Side-chain substitutions in a minibinder against a Chloroflexota DUF4180 domain-containing protein

Target sequence: MNAIKIHTKQGDYLICQPGSGLISTEQDILDVLAFGYGMEQNRLIIHKTELHPDFFNLKTGLLGSIFLKLSNYHVKTAFIIELDKIESERFHELIYEHKRSREIRFFEDLASAEQWLFQD

Starting binder, 82 residues: MRRLSPRSDGVVAELVARFRRVQEALREEIESGDQSAAGRRRRAELRDELFGLLDQMAAIYAAEGAEEEFRRLPQRLQRRRR

Computed backbone of the complex, before any changes:
């Protein structure tokens, strides 16, 4: 998985590059985070199209592995997802639990994610 | 704000200096655009060293009860060069 830097009026952030491979392992997220440190960026957007489907199946542990690394290295991350496509009640509870998180949140569109990334 | 002991503060300063050298090397490897197997291997090695250094710093902060102070460290490691 590769990331690219996006410039906005509020500042810069990283987004996972479409078509560069899915985030399917812990190593994939570590590669993105290392790129962020190399480019001095600690704000990240991950669109659902760049996530292996195992992310949305909580039993696989993929989400847990990713969240642990994001939290351990304190990278502010917004996930862009489609709420109406998620059938798991447990996943919806996870989304709700992160509604006021200062480090990891879920959004349905890029504009909302960008706005939150640059809030204190 | 919790402060590290003088010994730990010195060790962390050395780790930060190493971290910044690895960070610069990683930036250079990224900007080279080398997509060969050798290039990918070099970036992977730099990545592993970078996270190893962060883990060592985190452990020092944890041992001194200063985990909250470590939370701000990634932002303070941002390069300000022009």
């Amino acid at each position: 998985m590769n990331a690219i830097k996006i410039h906005t009026k509020q500042g810069d952030y990283l987004i996972c590059q479409p078509g560069s491979g899915l985030i399917s392992t812990e190593q994939d997220i570590l590669d993105v985070l290392a790129f962020g440190y190399g480019m001095e960026q600690n704000r990240l957007i991950i669109h659902k199209t760049e996530l292996h489907p195992d992310f949305f199946n909580l039993k696989t542990g993929l989400l847990g592995s990713i969240f642990l690394k994001l939290s351990n290295y304190h990278v502010k991350t917004a996930f862009i997802i489609e709420l109406d496509k998620i059938e798991s009640e447990r996943f919806h509870e996870l989304i709700y639990e992160h509604k006021r998180s200062r480090e990891i949140r879920f959004f349905e569109d890029l504009a909302s994610a960008e706005q939150w990334l640059f809030q204190d | 704000m919790r402060r590290l002991s003088p010994r730990s503060d010195g060790v962390v300063a050395e780790l930060v200096a190493r971290f910044r050298r690895v960070q610069e090397a990683l930036r250079e490897e990224i900007e080279s655009g080398d997509q060969s197997a050798a290039g990918r291997r070099r970036r992977a090695e730099l990545r592993d060293e970078l996270f190893g250094l962060l883990d060592q710093m985190a452990a020092i902060y944890a041992a001194e009860g200063a985990e909250e102070e470590f939370r701000r460290l990634p932002q303070r490691l941002q390069r300000r060069r022009r």

The site centres on a helical stretch of the target that presents Leu30, Leu33, Ala34, Phe35, Tyr37, Gly38 and Met39, with Tyr73 and His74 alongside. Acidic Asp31 and Glu40 border this largely nonpolar surface. The binder lays helices 1 and 2 across it, while helix 3 reaches target His74.

All the complexes here are computer models, so both contacts and binding outcomes are predictions, not measurements. Each candidate is made from and compared with the baseline, the best design so far.

1. I30S and P74V come together. Binder Ile30, in helix 1, rests against target Phe35 and Met39, and Pro74, in helix 3, against target His74. The pair is expected to help greatly and becomes the baseline. Ser30 keeps only Phe35, but Val74 reaches target Tyr37 as well as His74. Binder Gln78 gains a hydrogen bond to Tyr37, and binder Arg20 a salt bridge to target Glu40. Removing a proline may steady helix 3, though neither substitution is tested alone.

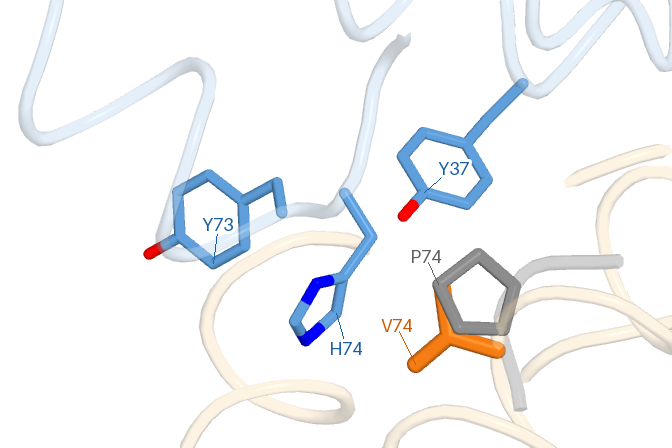
P74V beside target Tyr37, Tyr73 and His74, with the old side chain gray, the new one orange and target residues blue. These views use one predicted model apiece and draw its polar contacts as dashes; the text goes by what most predictions agree on, which may be fewer bonds.

2. Q23W replaces a helix 1 glutamine that hydrogen-bonds to the backbone of target Tyr37. This is expected to hurt badly, and the baseline stays. The model cannot place the binder reliably; perhaps the bulky indole neither fits nor reproduces that bond.

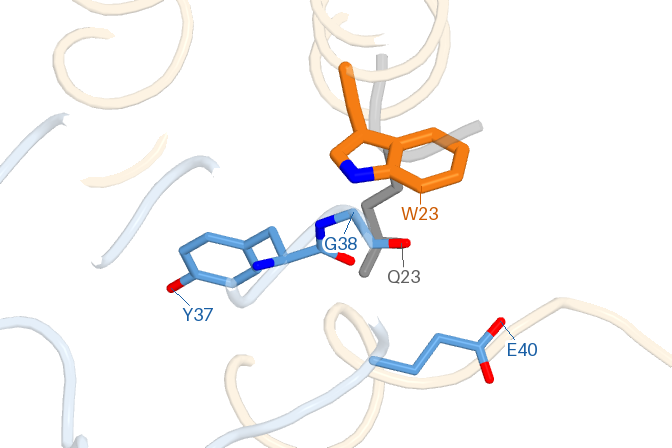
Q23W with target Tyr37, Gly38 and Glu40.

3. D9E changes a helix 1 residue with no consistent target contact, while S30I replaces the serine touching target Phe35. Little difference is expected, so neither is kept. Glu9 stays off the interface, and Ile30 regains target Met39 without evident benefit. Since reversing I30S costs so little here, P74V probably supplies the earlier gain.

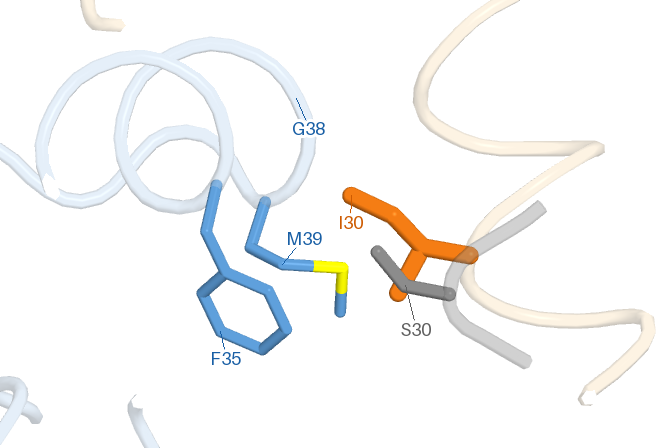
S30I with target Phe35, Gly38 and Met39.

4. F19E and L26S alter helix 1, where Phe19 lies against target Tyr37 and Leu26 against target Ala34. Together they are expected to hurt severely and are dropped. No dependable binding arrangement emerges. Trading an aromatic ring for a carboxylate and shortening the leucine likely strips nonpolar cover from the site, but their shares cannot be separated.

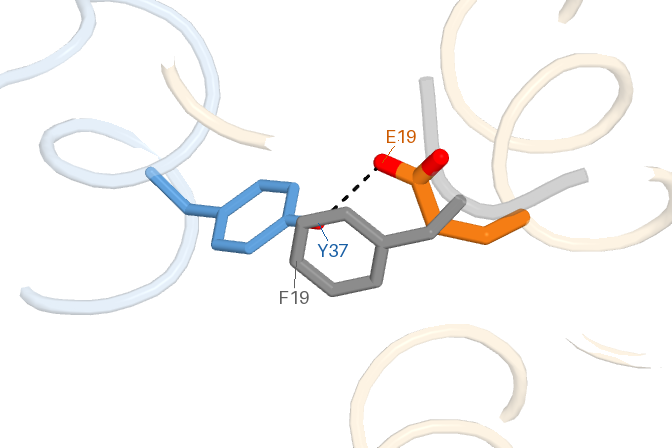
F19E beside target Tyr37.

5. L54K changes the helix 2 leucine that touches target Tyr37 and Tyr73. The prediction is that it hurts a great deal, so leucine stays. The binder finds no convincing placement, plausibly because lysine brings a charge to a spot where the two rings limit access to water.

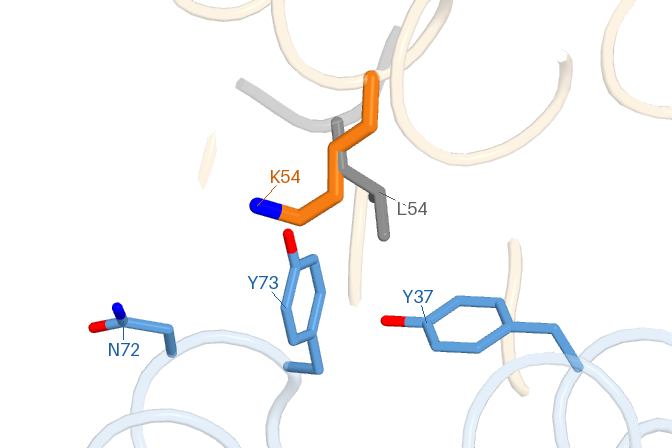
L54K with target Tyr37, Asn72 and Tyr73.

6. S30I returns, now with E31L. In helix 1, Ser30 touches target Phe35, and Glu31 has no regular partner on the target. This candidate is expected to help, and both substitutions enter the baseline. Ile30 spans target Phe35, Gly38 and Met39, and Leu31 also meets Met39, although binder Arg20 loses its salt bridge. As S30I makes little difference alongside D9E, the gain may come from Leu31, or from both side chains enclosing the methionine.

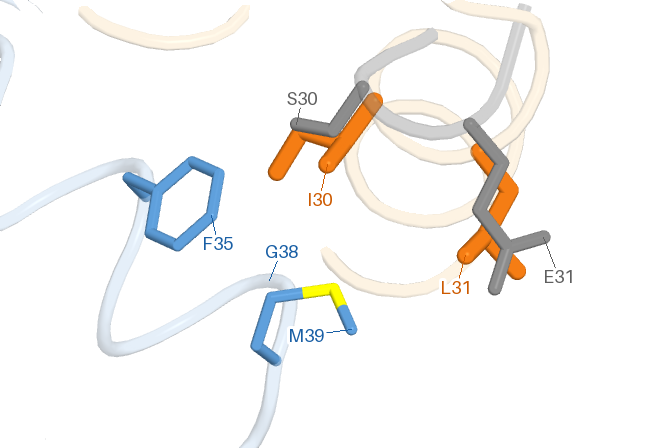
S30I and E31L with target Phe35, Gly38 and Met39.

7. F51E replaces the helix 2 phenylalanine nestled among target Leu30, Leu33, Ala34, Tyr37 and Tyr73. It is expected to hurt heavily and is discarded. The modelled complex becomes uncertain, probably because this hydrophobic pocket cannot repay the cost of taking a carboxylate out of water.

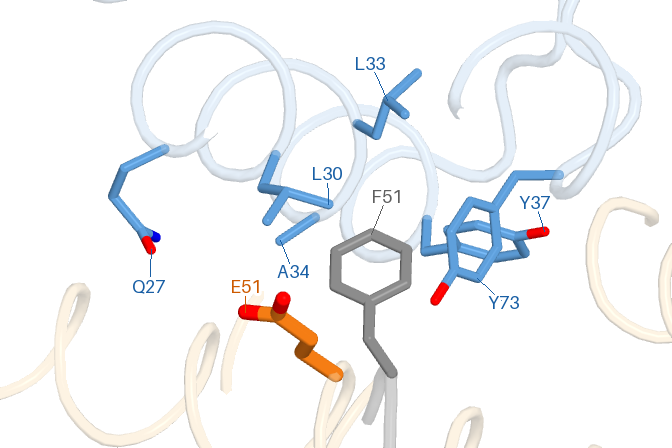
F51E with target Gln27, Leu30, Leu33, Ala34, Tyr37 and Tyr73.

8. Q23S puts a shorter polar side chain where binder Gln23 bonds to the backbone of target Tyr37. The baseline holds, as this is expected to hurt considerably. Ser23 only grazes target Gly38, and binder Gln78 loses a hydrogen bond to the backbone of target His74. New salt bridges from binder Glu68 and Arg81 do not compensate. Serine seems too short to do glutamine's job.

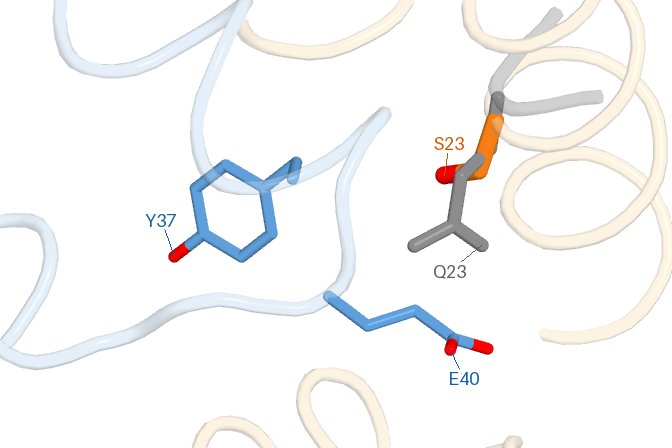
Q23S with target Tyr37 and Glu40.

9. D55Y and V74T change helix 2's Asp55, hydrogen-bonded to target Tyr73, and helix 3's Val74, which touches target Tyr37 and His74. The combination is expected to hurt sharply and is not kept. Tyr55 makes no lasting contact, and Thr74 only brushes valine's partners. The lost bond, the more polar side chain at 74, or both could be responsible.

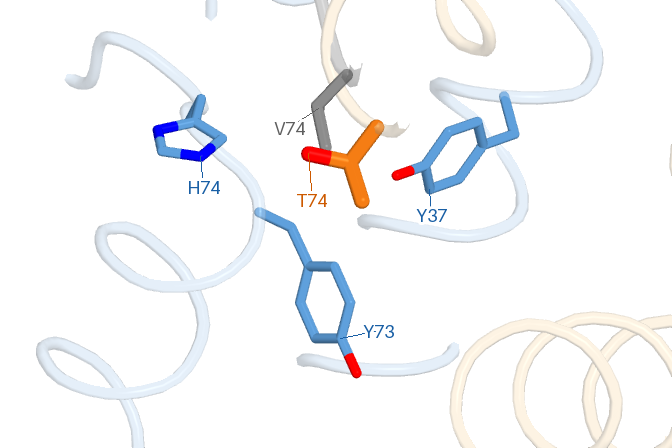
V74T with target Tyr37, Tyr73 and His74.

10. R27Y and R80H replace two binder arginines: Arg27 in helix 1 skims target Gly38 and Met39, while Arg80 in the tail lies against target Glu40 and makes a backbone hydrogen bond to it. This is expected to hurt, and both arginines stay. Tyr27 sits more firmly on Gly38 and Met39, and His80 hydrogen-bonds to Glu40, so the contacts do not readily explain the result. Losing positive charge near an acidic residue may matter.

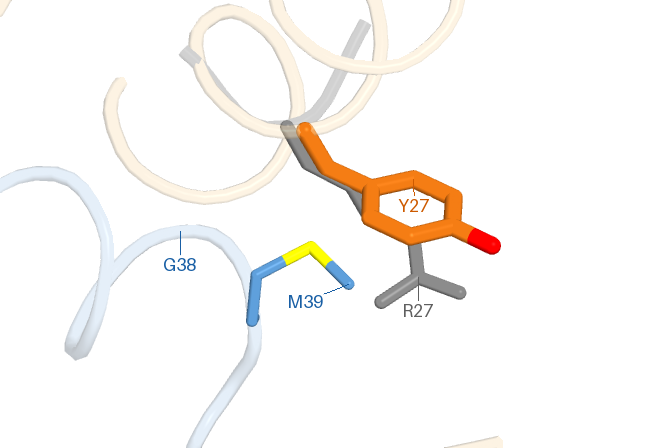
R27Y beside target Gly38 and Met39.

11. Q23A is paired with R79Q. Binder Gln23 holds the backbone of target Tyr37, and Arg79 in the tail lightly touches target Glu40. Expected to hurt greatly, the candidate is set aside. Ala23 scarcely reaches target Tyr37 and Gly38, Gln79 remains marginal, and binder Leu26 and Ile30 each lose some packing. Given the other results at 23, the missing hydrogen bond is the likelier cause.

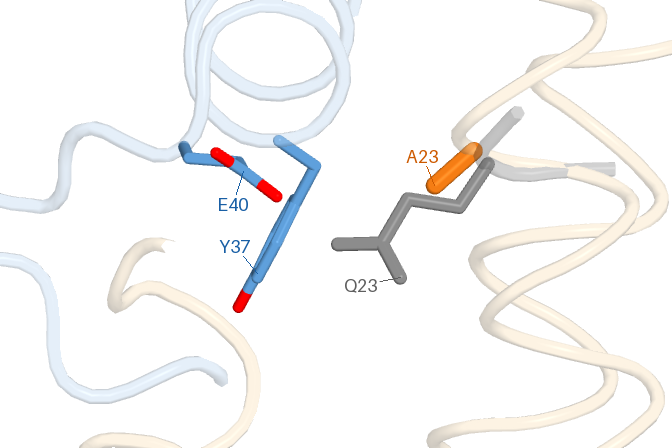
Q23A with target Tyr37 and Glu40.

12. F51H puts a smaller, more polar ring in binder Phe51's place, between the target's Leu30 to Tyr37 stretch and Tyr73. It is expected to hurt badly, leaving the baseline unchanged. No trustworthy complex is predicted, which suggests that a flat ring is insufficient without phenylalanine's hydrophobicity.

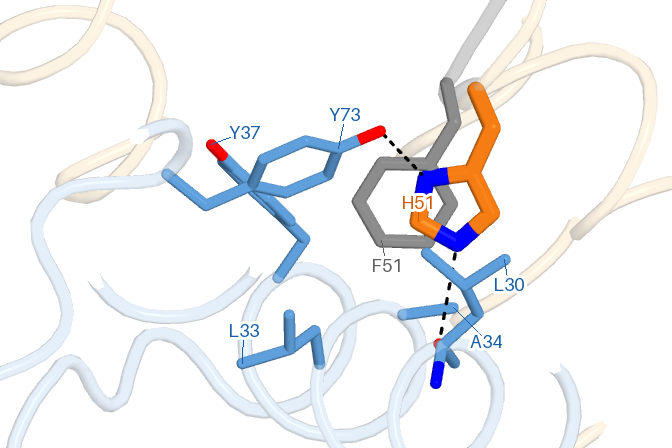
F51H with target Leu30, Leu33, Ala34, Tyr37 and Tyr73.

13. F51W enlarges the binder's ring in that same pocket, and R79Y replaces the tail arginine that grazes target Glu40. The two are expected to hurt a great deal, and neither is retained. Trp51 keeps phenylalanine's partners, and Tyr79 hydrogen-bonds to target Asn42. However, binder Asp55 loses its bond to target Tyr73, and binder Arg47 and Val74 leave target Leu30 and Tyr37, respectively. The larger ring may push its neighbours out of position, though R79Y could contribute.

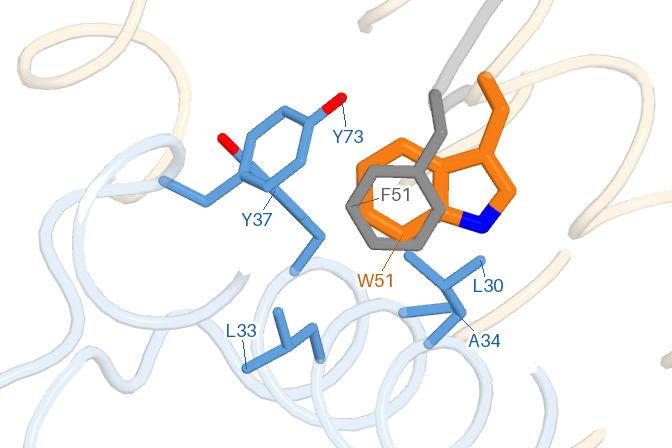
F51W with target Leu30, Leu33, Ala34, Tyr37 and Tyr73.

14. R27Q and F51L change binder Arg27, loosely touching target Gly38 and Met39, and the pocket-filling Phe51. This pairing is expected to hurt severely and is dropped. Gln27 makes only glancing contacts. Leu51 retains target Leu30, Ala34 and Tyr73 but misses Leu33 and Tyr37, so an underfilled pocket is a reasonable explanation, with the lost arginine a possible factor.

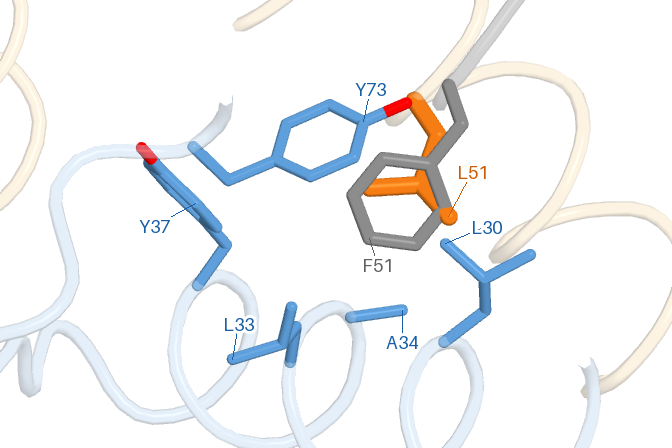
F51L with target Leu30, Leu33, Ala34, Tyr37 and Tyr73.

15. F51R and L54V alter the helix 2 residues that share target Tyr37 and Tyr73. They are expected to hurt heavily, so the baseline stands. The binder's position becomes unreliable. Arginine would put charge in the nonpolar pocket, while valine is shorter than leucine and less suited to a helix.

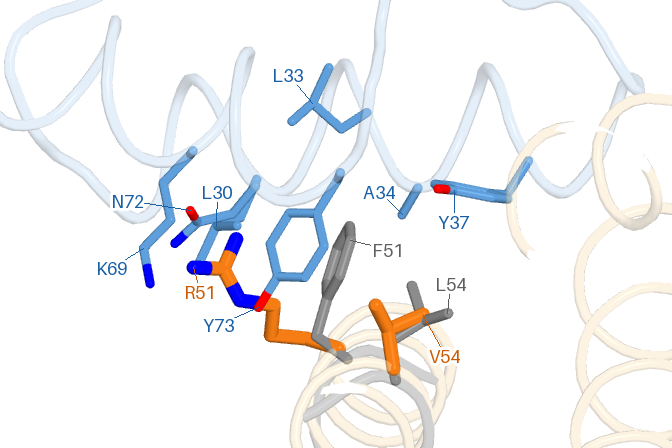
F51R and L54V laid onto the baseline's pose, with target Leu30, Leu33, Ala34, Tyr37, Lys69, Asn72 and Tyr73.

16. L26K replaces the helix 1 leucine lying over target Ala34 and Gly38. It is expected to help and joins the baseline. Lys26 keeps both contacts, presumably through its methylene groups while the amino group stays in water. Binder Gln23 now also leans on target Tyr37, and binder Leu50 shifts from Tyr37 to Ala34, while binder Val74 loses Tyr37 and His74. Positive charge may suit the site's acidic border, although no salt bridge from Lys26 appears.

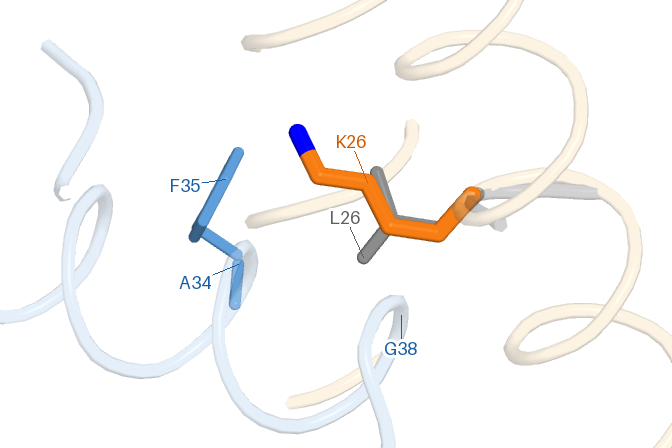
L26K with target Ala34, Phe35 and Gly38.

17. R47V and L54A shorten two helix 2 side chains. Arg47 forms a salt bridge with target Asp31 and runs along target Gln27, Leu30 and Ala34; Leu54 meets target Tyr37 and Tyr73. The candidate is expected to hurt greatly and is rejected. No clear docking arrangement survives, possibly because both an ion pair and nonpolar packing are removed.

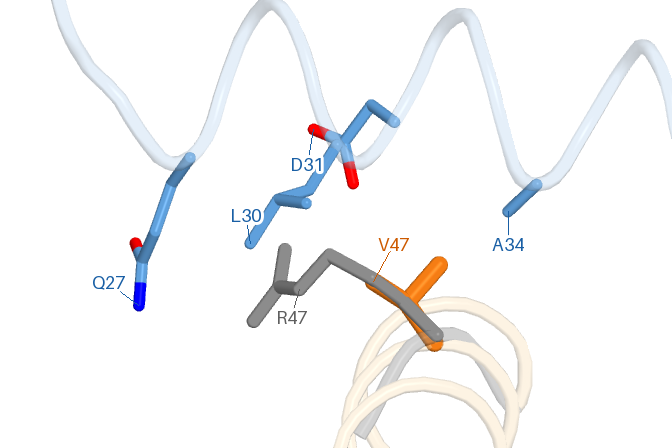
R47V laid onto the baseline's pose, with target Gln27, Leu30, Asp31 and Ala34.

18. R80K swaps the tail arginine that now forms a salt bridge with target Glu40. It is expected neither to help nor to hurt appreciably, and arginine stays. Lys80 touches Glu40 without the bridge, suggesting that this particular ion pair adds little.

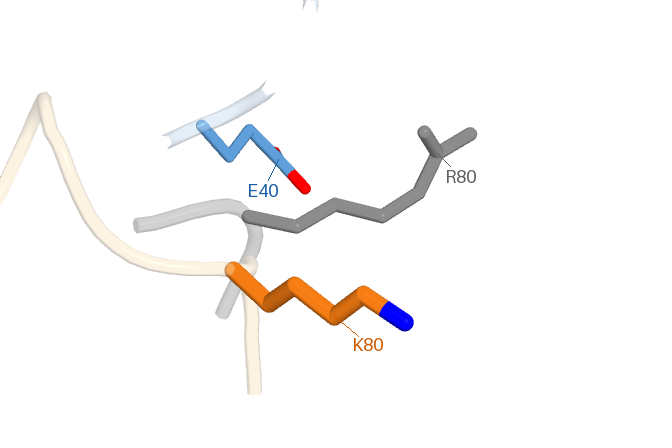
R80K beside target Glu40.

The best design overall is candidate 16, which carries L26K, E31L and P74V, with position 30 back at isoleucine. It is predicted to bind far better than the start, and its interface is modelled with confidence.

Final sequence: MRRLSPRSDGVVAELVARFRRVQEAKREEILSGDQSAAGRRRRAELRDELFGLLDQMAAIYAAEGAEEEFRRLVQRLQRRRR

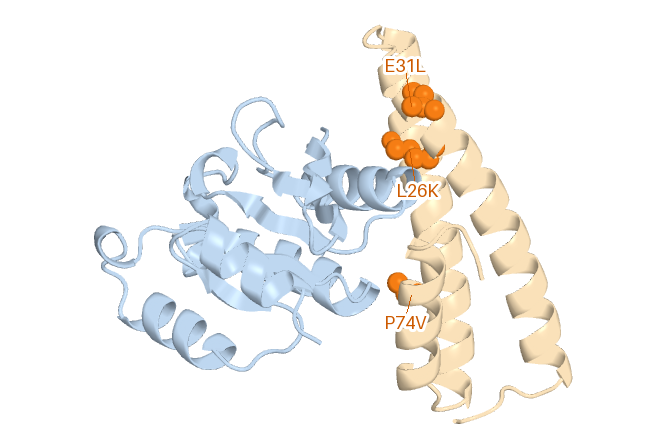
The final complex, with the target pale blue, the binder pale orange and side chains that differ from the start as orange spheres.

For this target, the predictions favor a hydrophobic centre on binder helix 2: phenylalanine at 51 in the pocket bounded by target Leu30, Leu33, Ala34, Tyr37 and Tyr73, and leucine at 54 against the tyrosines. They also favor glutamine at binder position 23, long enough to hydrogen-bond to the target backbone. Binder Phe19 on target Tyr37, Arg47 on target Asp31 and Asp55 on target Tyr73 look worth keeping, though each is changed only in a pair.

Around that centre, the models prefer nonpolar residues at binder 30 and 31 near target Met39, although Leu31 has no steady contact in the final complex. They also prefer lysine over leucine at 26 and, probably, valine over proline at 74, while 80 accepts arginine or lysine. They argue against charge at 51 or 54, a larger, smaller or more polar side chain at 51, and shortening or enlarging Gln23. Extra salt bridges at the edge are not predicted to make up for losing that backbone hydrogen bond.